Designing an antibody for a greasy, positively charged face of an archaeal SCP2 domain

The target here is an SCP2 domain-containing protein from Archaea, and the binder is an antibody Fv, a heavy and a light variable domain. The site sets two chemical problems side by side. Part of it is greasy, with valine, leucine, phenylalanine and tyrosine side chains offered by helices and a strand. Around and between them sit lysines and arginines, which lose their water at a cost if a binder covers them without offering a partner. A binder has to satisfy both kinds of surface at once.

Nothing here was measured: the structures are computed models, and each verdict on binding is a computed call, based on how a structure prediction model judged the interface. Each mutant was built on the running best, the most favored design up to that point, and replaced it only if predicted to be better.

Target sequence: MMGELLEKLQAKAAVFNTRLADDEGFAKMVEGKDRTVAIVVIDGPTLIARLEDNSLTQFGEGDSTDADVVIKATNETILLLLKRELSPVKAYAKGELKVKASFRDLLMMKKFF
Starting binder: VH: QVQLQQSGPEVVKPGASVKMSCKASGYTFTSEDMHWVRQKPGQGLDWIGYINPKEGEIDYDEKFKGKATLTSDTSTSTAYMELSSLRSEDTAVYYCAREFEVVTDNQLEDYWGQGTLVTVSS VL: DIVMTQSPDSLAVSLGERVTMNCKSSQSLYDVGLDFNFLAWYQQKPGQSPKLLIYWAFIRQSGVPDRFSGSGSGTDFTLTISSVQAEDVAVYYCQQVYDRYTFGGGTKLEIK

Backbone model:
């Protein structure tokens, strides 16, 4: 298990859920949505969380086959993104961060960082 | 292959309503929002609104509230827009356009229908 | 509402010239978390539906020639065509997607 990565992802999920509780506009954006989020770690396991019942679950190991949002990168790249030491859009442009998502779902993701 | 096929041109009198369609094929209809855009003759693009076929979310630009009504039918993969109380300045081409999906390597495709011409003539 | 202002309204240039056109928003389109701008550029050739050229201010859509590039951040954005070709005759629209969706008024590009 990648301890530091998983710890940072769980911390980000907690912050995301706090923002849902505190921001009516963001809560409205999320209302009624059911989404599976997959973090595909190239050099590690795939990590899954679900957005449901107006909250994001903790990340755990799982299968990305039917995920609504897929983010794929190495452990190091994901850590740098979570630490805000790497620009998401620059990593995406270079191919270091691979993404599959609807545009609407990406708008919700901006609150995760 | 993704395709958005719009209904044919309409010629109507002032005061009438029209309902136009946008039939989607080649992708899962509920996976992305459907947008509607107006273009008056010789003018630019005006965003009308969107409908989310999965959750039913709808939003309109303020100037189209009460004028446009967006609906969809998932069983036929078809989005609809109804325009009410038409006037001569509503003469335009009306496009449907699917929201783009973000996929790595810029293989994302932007899909617009061919447009429906509505002519409001006395 | 976010207002999008494009300039100039029109340009007439010779083949092979470098062209710039501008787009200004009434509010910042920049998102700190994702480090990108919610700004797109569309091309509409005569008699055709619009087509996406550039998204997030600078990323080219698949199939768009390298001569097209986007730049800018916050409220000021630029579309550049490094060497204009005959097939580039079109109206170019910027679009904000930060809060609802708003198009600029367009810049018409013609060949002399």
């Amino acid at each position: 298990m990648m301890g530091e990565l998983l710890e940072k992802l769980q911390a980000k999920a907690a912050v995301f859920n706090t923002r849902l509780a505190d921001d009516e506009g963001f809560a409205k954006m999320v209302e009624g949505k059911d989404r599976t989020v997959a973090i595909v770690v190239i050099d590690g396991p795939t990590l899954i969380a679900r957005l449901e019942d107006n909250s994001l679950t903790q990340f755990g190991e799982g299968d990305s086959t039917d995920a609504d949002v897929v983010i794929k990168a190495t452990n190091e790249t994901i850590l740098l993104l979570l630490k805000r030491e790497l620009s998401p859009v620059k990593a995406y442009a270079k191919g270091e961060l691979k993404v599959k998502a609807s545009f609407r779902d990406l708008l919700m993701m901006k609150k995760f960082f | 292959q993704v395709q958005l096929q719009q209904s044919g041109p309409e010629v109507v009198k002032p005061g009438a309503s029209v309902k136009m369609s946008c039939k989607a094929s080649g992708y899962t209809f509920t996976s992305e929002d459907m947008h509607w855009v107006r273009q008056k003759p010789g003018q630019g693009l005006d965003w009308i609104g969107y409908i989310n076929p999965k959750e039913g979310e709808i939003d309109y630009d303020e100037k189209f509230k009460g004028k446009a009504t967006l609906t969809s039918d998932t069983s036929t993969s078809t989005a609809y827009m109804e325009l009410s109380s038409l006037r001569s300045e509503d003469t335009a081409v009306y496009y449907c356009a699917r929201e783009f999906e973000v996929v790595t390597d810029n293989q994302l495709e932007d899909y617009w229908g061919q447009g429906t011409l509505v002519t409001v003539s006395s | 509402d976010i207002v999008m202002t494009q300039s100039p309204d029109s340009l007439a240039v010779s083949l092979g010239e470098r062209v710039t056109m501008n787009c200004k928003s009434s509010q910042s389109l920049y998102d700190v978390g994702l480090d990108f701008n919610f700004l797109a550029w569309y091309q509409q050739k005569p008699g055709q539906s619009p087509k996406l050229l550039i998204y997030w201010a600078f990323i080219r859509q698949s199939g768009v020639p390298d001569r097209f590039s986007g730049s800018g951040s916050g409220t000021d954005f630029t579309l550049t065509i490094s060497s204009v070709q005959a097939e580039d005759v079109a109206v170019y629209y910027c679009q904000q997607v930060y809060d609802r969706y708003t198009f600029g008024g367009g810049t018409k590009l013609e060949i002399k």

Residues are numbered sequentially along each chain shown. H: and L: mark the binder's heavy and light chains; residues without a prefix belong to the target.

In the starting model, the heavy chain handled much of the charge. H:D33 paired with R104, H:E55 with R35 and H:E57 with K33, while the long CDR-H3 loop ran along the strand at K98 to A101 and reached F103. The light chain covered the helices: L:F36 and L:F58 lay against V89, L:W56 and L:I59 against Y92, and L:F38 against F103, L107 and K110.

L:I59G removed a CDR-L2 side chain. Binding strength for this mutant was predicted to be far lower than for the running best, so the starting design stayed in place. The isoleucine had rested on Y92, and the glycine made no steady contact with the target. The likely reason is the lost greasy surface, since glycine has no side chain to bury. Small new contacts from neighboring residues, including L:F36 and L:F38 on L106, did not make up for it.

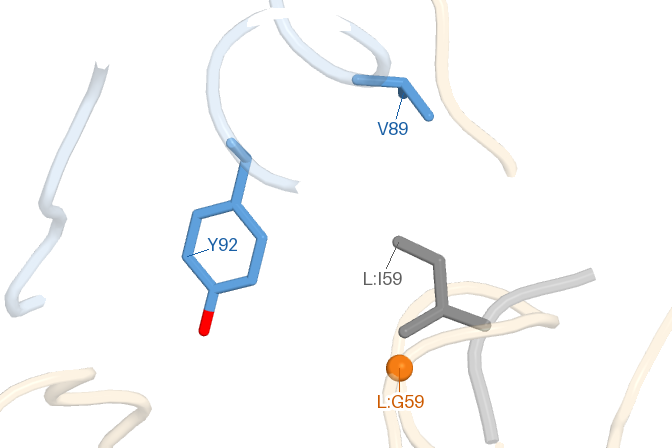
Close-up of L:I59G, with the old side chain in gray, the new one in orange and the target's V89 and Y92 in blue. These views use one predicted model apiece and draw its polar contacts as dashes; the text counts only contacts that most of the models share.

H:S31L in CDR-H1 and L:F36L in CDR-L1 were tried together. The double mutant was computed to be affinity-preserving, and it was not carried forward. H:31 sat at the edge of the interface, only just reaching S102 with either side chain. L:36 lay against V89 before and after, which may be why the swap was tolerated: leucine is also greasy.

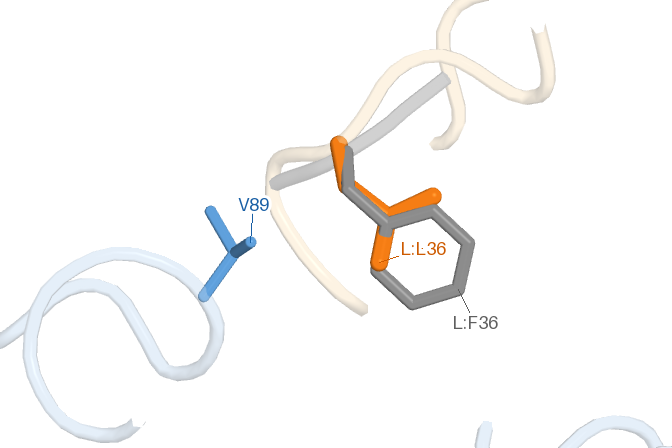
Close-up of L:F36L beside the target's V89.

H:E55V in CDR-H2 came with L:F36Y in CDR-L1. Relative to the running best, the pair was predicted to make a poorer binder of the target, and the start was kept. H:E55 had paired with R35 and rested on K33; the valine touched only G32. L:Y36 still lay against V89. The lost negative charge beside two positive residues is a plausible cause, though the pair was never split.

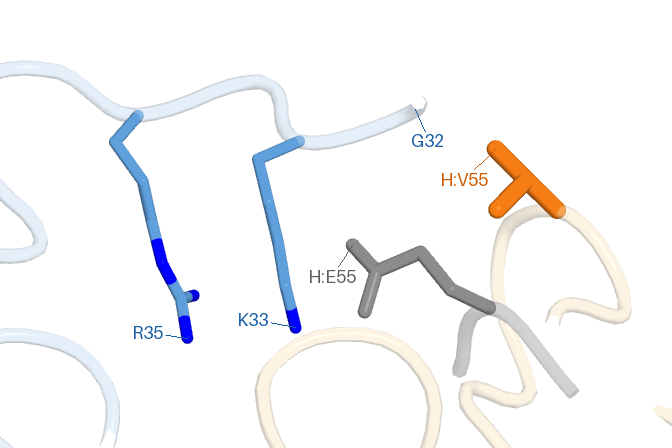
Close-up of H:E55V with the target's G32, K33 and R35.

H:T104E and H:Q107S both fell in CDR-H3. Binding strength for this mutant was predicted to be level with that of the running best, which stayed as it was. H:T104 had lain on K98 and hydrogen-bonded to V99 through both its backbone and its side chain, and the glutamate held none of this. H:107 went from no steady contact to a marginal one with Y92. Nearby, H:N106 gained hydrogen bonds and packing at Y92, which may have offset the loss.

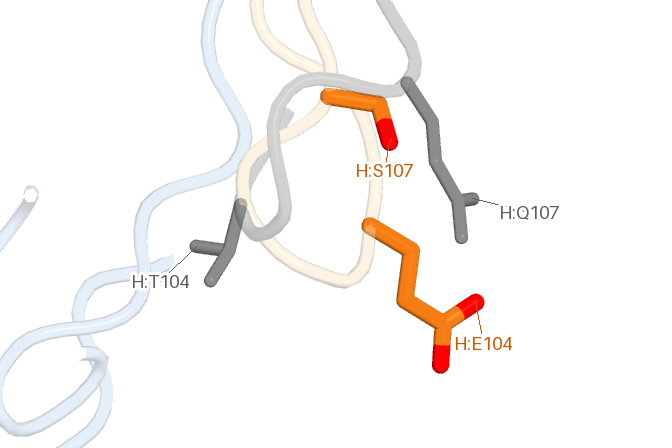
Close-up of H:T104E and H:Q107S, with the old binder laid onto the new pose and no target residue close enough to be drawn.

H:E32R in CDR-H1 and L:W56M in CDR-L2 made up the next mutant. It was computed to be affinity-preserving and was not adopted. H:32 rested on S102 as either glutamate or arginine. L:W56 had covered Y92 and L106, while the methionine lay on V89 instead. One greasy side chain had replaced another, which may explain why little changed.

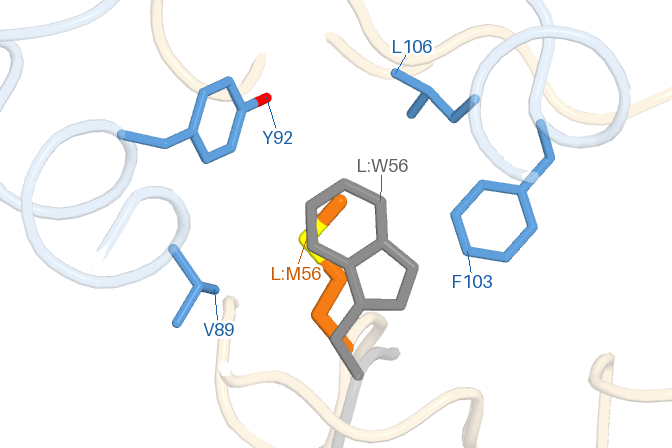
Close-up of L:W56M with the target's V89, Y92, F103 and L106.

L:D35N in CDR-L1 was paired with L:Y55F, a framework position. Relative to the running best, this was predicted to be a poorer binder of the target, so the start remained. L:N35 kept the hydrogen bond to S87 but lost the aspartate's packing there. L:F55 still lay on Y92 and added F103, but without its hydroxyl it could no longer hydrogen-bond to Y92. That lost bond may have mattered, though the two mutations cannot be separated.

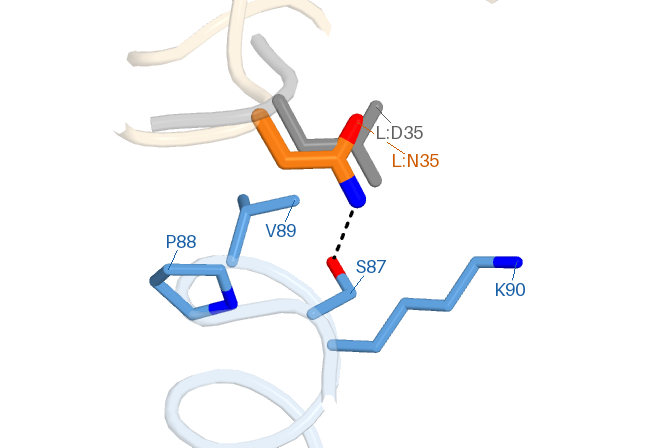
Close-up of L:D35N with the target's S87, P88, V89 and K90.

L:F38R in CDR-L1 was joined with L:Y55M. Binding strength for the double mutant was predicted to be far lower than for the running best, and it was dropped. L:F38 had covered F103, L107 and K110; the arginine kept only L107 and put a positive charge near K110, a likely source of repulsion. L:M55 lost all steady contact with Y92. H:T104 also let go of the strand, even as H:D105 paired with K98.

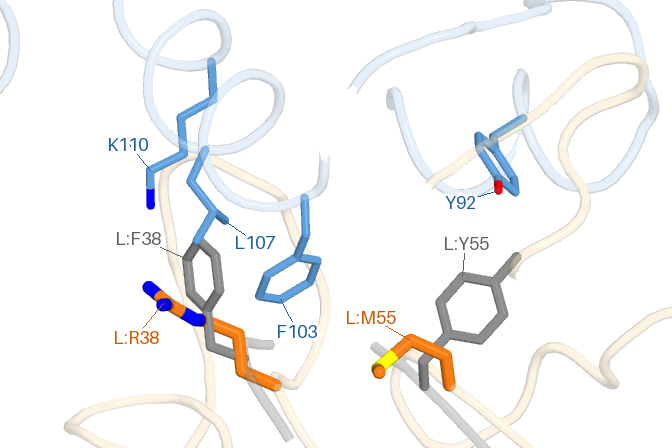
Close-up of L:F38R and L:Y55M with the target's Y92, F103, L107 and K110.

L:D35Y and L:F36K changed neighbors in CDR-L1. The double mutant was computed to be strongly affinity-lowering, and the start was kept. The model did not place either new side chain reliably, so there are no contacts to compare. What went missing was an acidic residue at S87 and a greasy one on V89. A lysine is a poor match for a valine, which may be part of the reason.

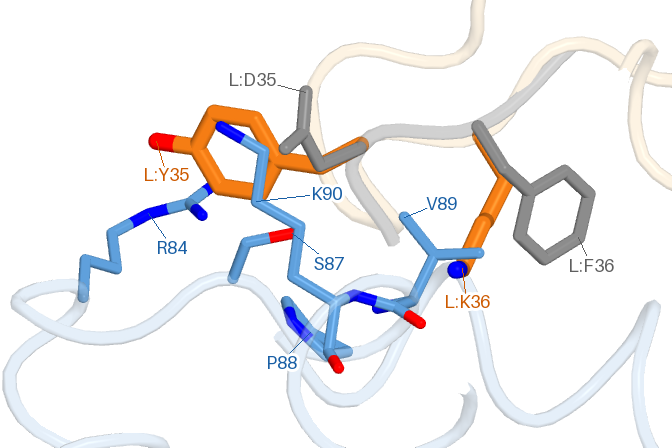
Close-up of L:D35Y and L:F36K, laid onto the earlier design's pose, with the target's R84, S87, P88, V89 and K90.

L:G33A and L:L34Y were also neighbors in CDR-L1. Relative to the running best, this pair was predicted to make a better binder of the target, and both mutations were carried forward. L:A33 made only marginal contacts, as the glycine had. L:Y34 kept the backbone hydrogen bond with V89, and its side chain added hydrogen bonds to the backbone of L106 and K110 and packing on L106 and F113. L:D31 now paired with K110. A tyrosine can both pack and hydrogen-bond, which probably helped, but the pair was not tested apart.

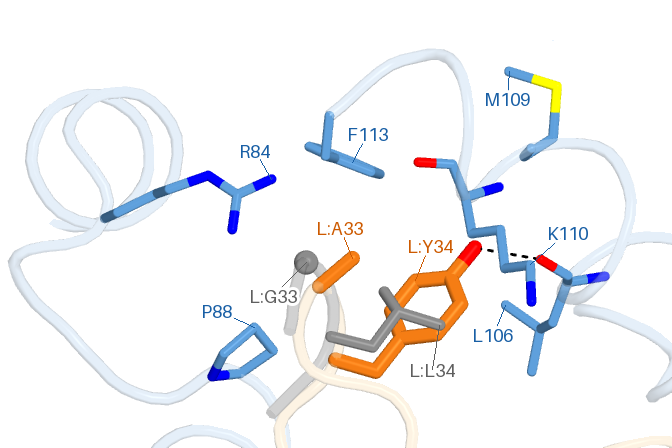
Close-up of L:L34Y and L:G33A with the target's R84, P88, L106, M109, K110 and F113.

H:E55T and L:D35N were made on that new design. Binding strength for this mutant was predicted to be far lower than for the running best, which did not change. The threonine, like the valine tried earlier, touched G32 and lost the salt bridge with R35 and the contact with K33. L:N35 again kept its hydrogen bond to S87 but not the packing. Loss of the glutamate's charge is a reasonable suspect, with the asparagine's share unknown.

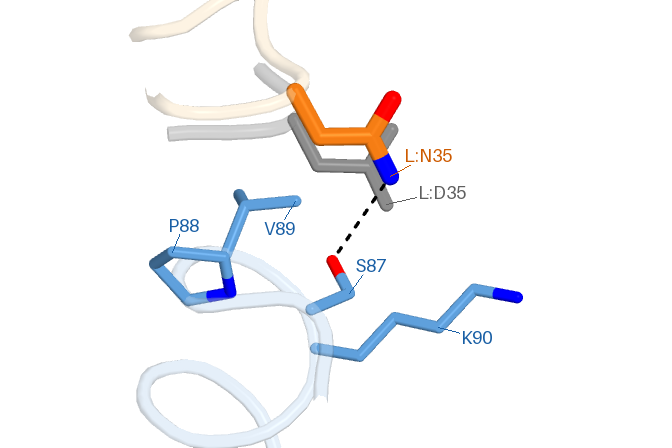
Close-up of L:D35N with the target's S87, P88, V89 and K90.

H:Y50N in CDR-H2 and H:V102T in CDR-H3 were combined. The mutant was computed to be affinity-preserving and was left behind. H:Y50 had packed on R104 and hydrogen-bonded to it; the asparagine hardly reached it. H:V102 gave up its packing on Y92 and V99, but the threonine kept the backbone hydrogen bond with A101 and added side-chain hydrogen bonds to the strand's backbone. Those may have balanced the losses.

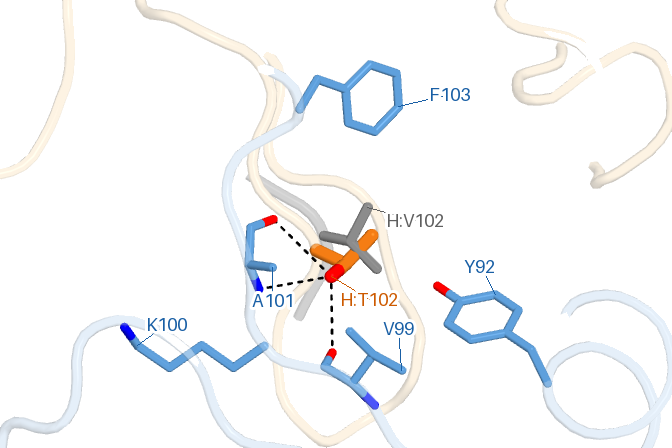
Close-up of H:V102T with the target's Y92, V99, K100, A101 and F103.

L:D31N and L:D35R each removed an acid from CDR-L1. Relative to the running best, the double mutant was predicted to be a much poorer binder of the target, and it was set aside. L:D31 had paired with K110, and the asparagine barely met it. L:R35 found new contacts with R84 and P88 and still packed on S87. Swapping two negative charges for one positive, on a surface rich in lysine and arginine, probably hurt.

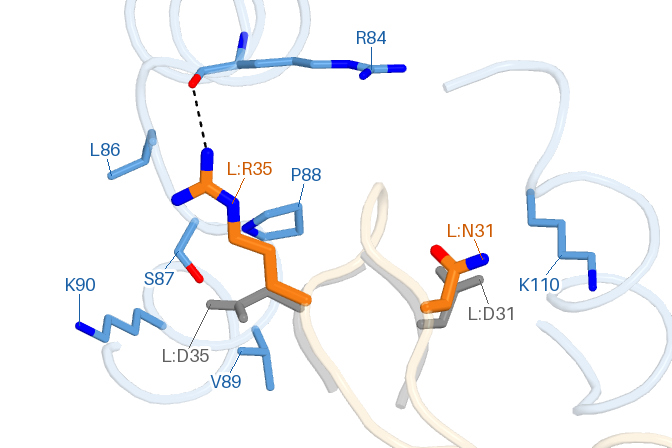
Close-up of L:D35R and L:D31N with the target's R84, L86, S87, P88, V89, K90 and K110.

L:Y34H and L:F38M came next, both in CDR-L1. Binding strength for the pair was predicted to be far lower than for the running best, so L:Y34 and L:F38 stayed. The histidine kept a hydrogen bond to the backbone of K110 and packed on P88, K110 and F113, but lost its bonds to V89 and L106. L:M38 still covered L107 and added F103. The lost hydrogen bonds at L:34 look the likelier cause, though this was not isolated.

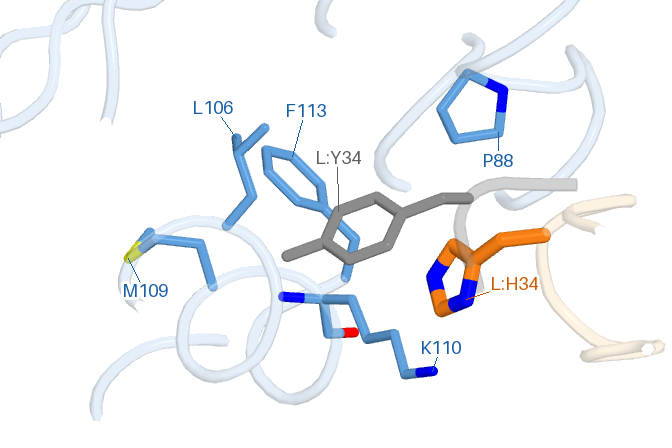
Close-up of L:Y34H with the target's P88, L106, M109, K110 and F113.

H:F100I was a single change in CDR-H3. The mutant was computed to be affinity-enhancing, and it became the running best. Both side chains packed on F103, but with isoleucine the loop also formed a backbone hydrogen bond with F103. A smaller side chain may have let the loop settle closer. H:N106 also gained contacts with K98 and V99.

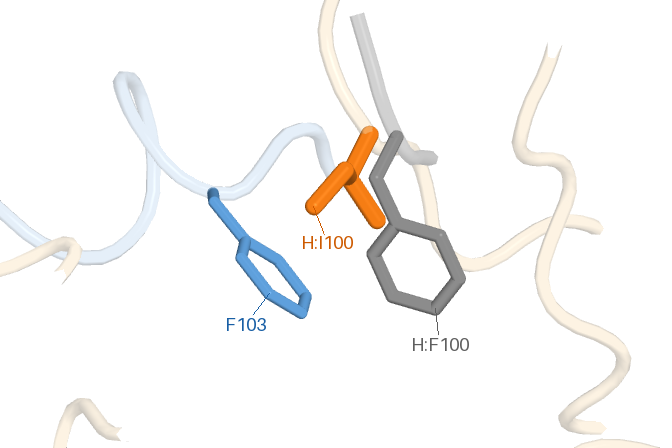
Close-up of H:F100I with the target's F103.

H:I100L and L:F38H were added to that design. Relative to the running best, the result was predicted to be a better binder of the target, and both mutations were kept. H:L100 held the same packing and backbone hydrogen bond at F103, and L:H38 lay on L107 as the phenylalanine had. H:D105 gained a salt bridge with K98. The contacts at the two mutated positions do not explain the gain, and neither mutation can be credited alone.

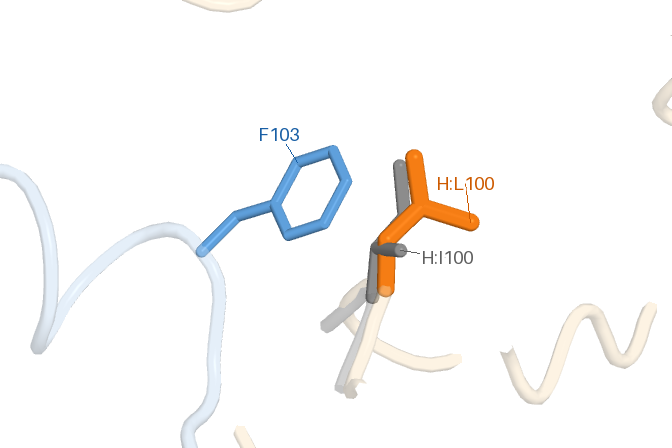
Close-up of H:I100L with the target's F103.

That last mutant was the best design overall, and it was predicted to bind far more strongly than the start. It carries four changes: H:F100L, L:G33A, L:L34Y and L:F38H.

Final binder: VH: QVQLQQSGPEVVKPGASVKMSCKASGYTFTSEDMHWVRQKPGQGLDWIGYINPKEGEIDYDEKFKGKATLTSDTSTSTAYMELSSLRSEDTAVYYCARELEVVTDNQLEDYWGQGTLVTVSS VL: DIVMTQSPDSLAVSLGERVTMNCKSSQSLYDVAYDFNHLAWYQQKPGQSPKLLIYWAFIRQSGVPDRFSGSGSGTDFTLTISSVQAEDVAVYYCQQVYDRYTFGGGTKLEIK

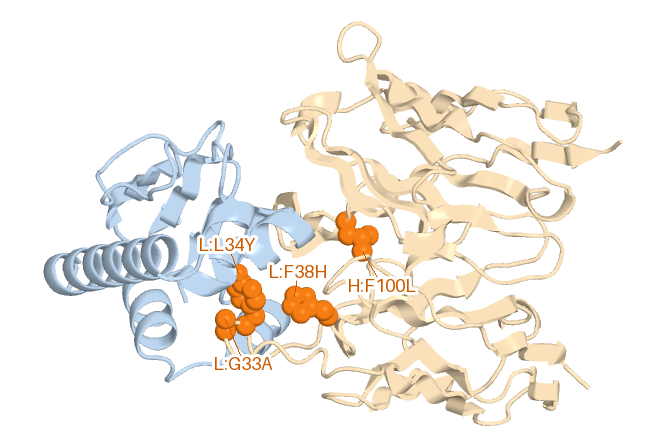
The whole final complex, with the target in pale blue, the binder in pale orange and the side chains that differ from the start shown as orange spheres.

What does this target want from a binder? The predictions favor acids where the target is positive. Glutamate at H:55, facing K33 and R35, is the clearest case: both uncharged replacements came out worse, though each had a partner mutation. Aspartate at L:35, by S87, was never replaced without a predicted loss, again always in company. L:D31 is worth keeping for K110, on thinner evidence.

Against the helices, the predictions favor greasy side chains. L:59 needs one, as the glycine mutant showed on its own. L:36 accepted leucine, while the mutant with lysine there fared very badly. L:56 accepted methionine for tryptophan. Tyrosine suits L:34, where it packs and hydrogen-bonds at once, and tyrosine at L:55 looks worth keeping for Y92. At H:100, against F103, isoleucine beat phenylalanine alone, and leucine belongs to the best design.

L:38 is harder to read: histidine appeared in a favored pair, arginine and methionine in disfavored ones. H:50, H:102 and H:104 look more forgiving, since their mutants held level despite lost contacts. The main things to avoid are a positive charge in CDR-L1 near K110 or the lysine- and arginine-rich helix edge, the loss of an acid that faces a lysine or arginine, and an empty space where a greasy side chain should sit.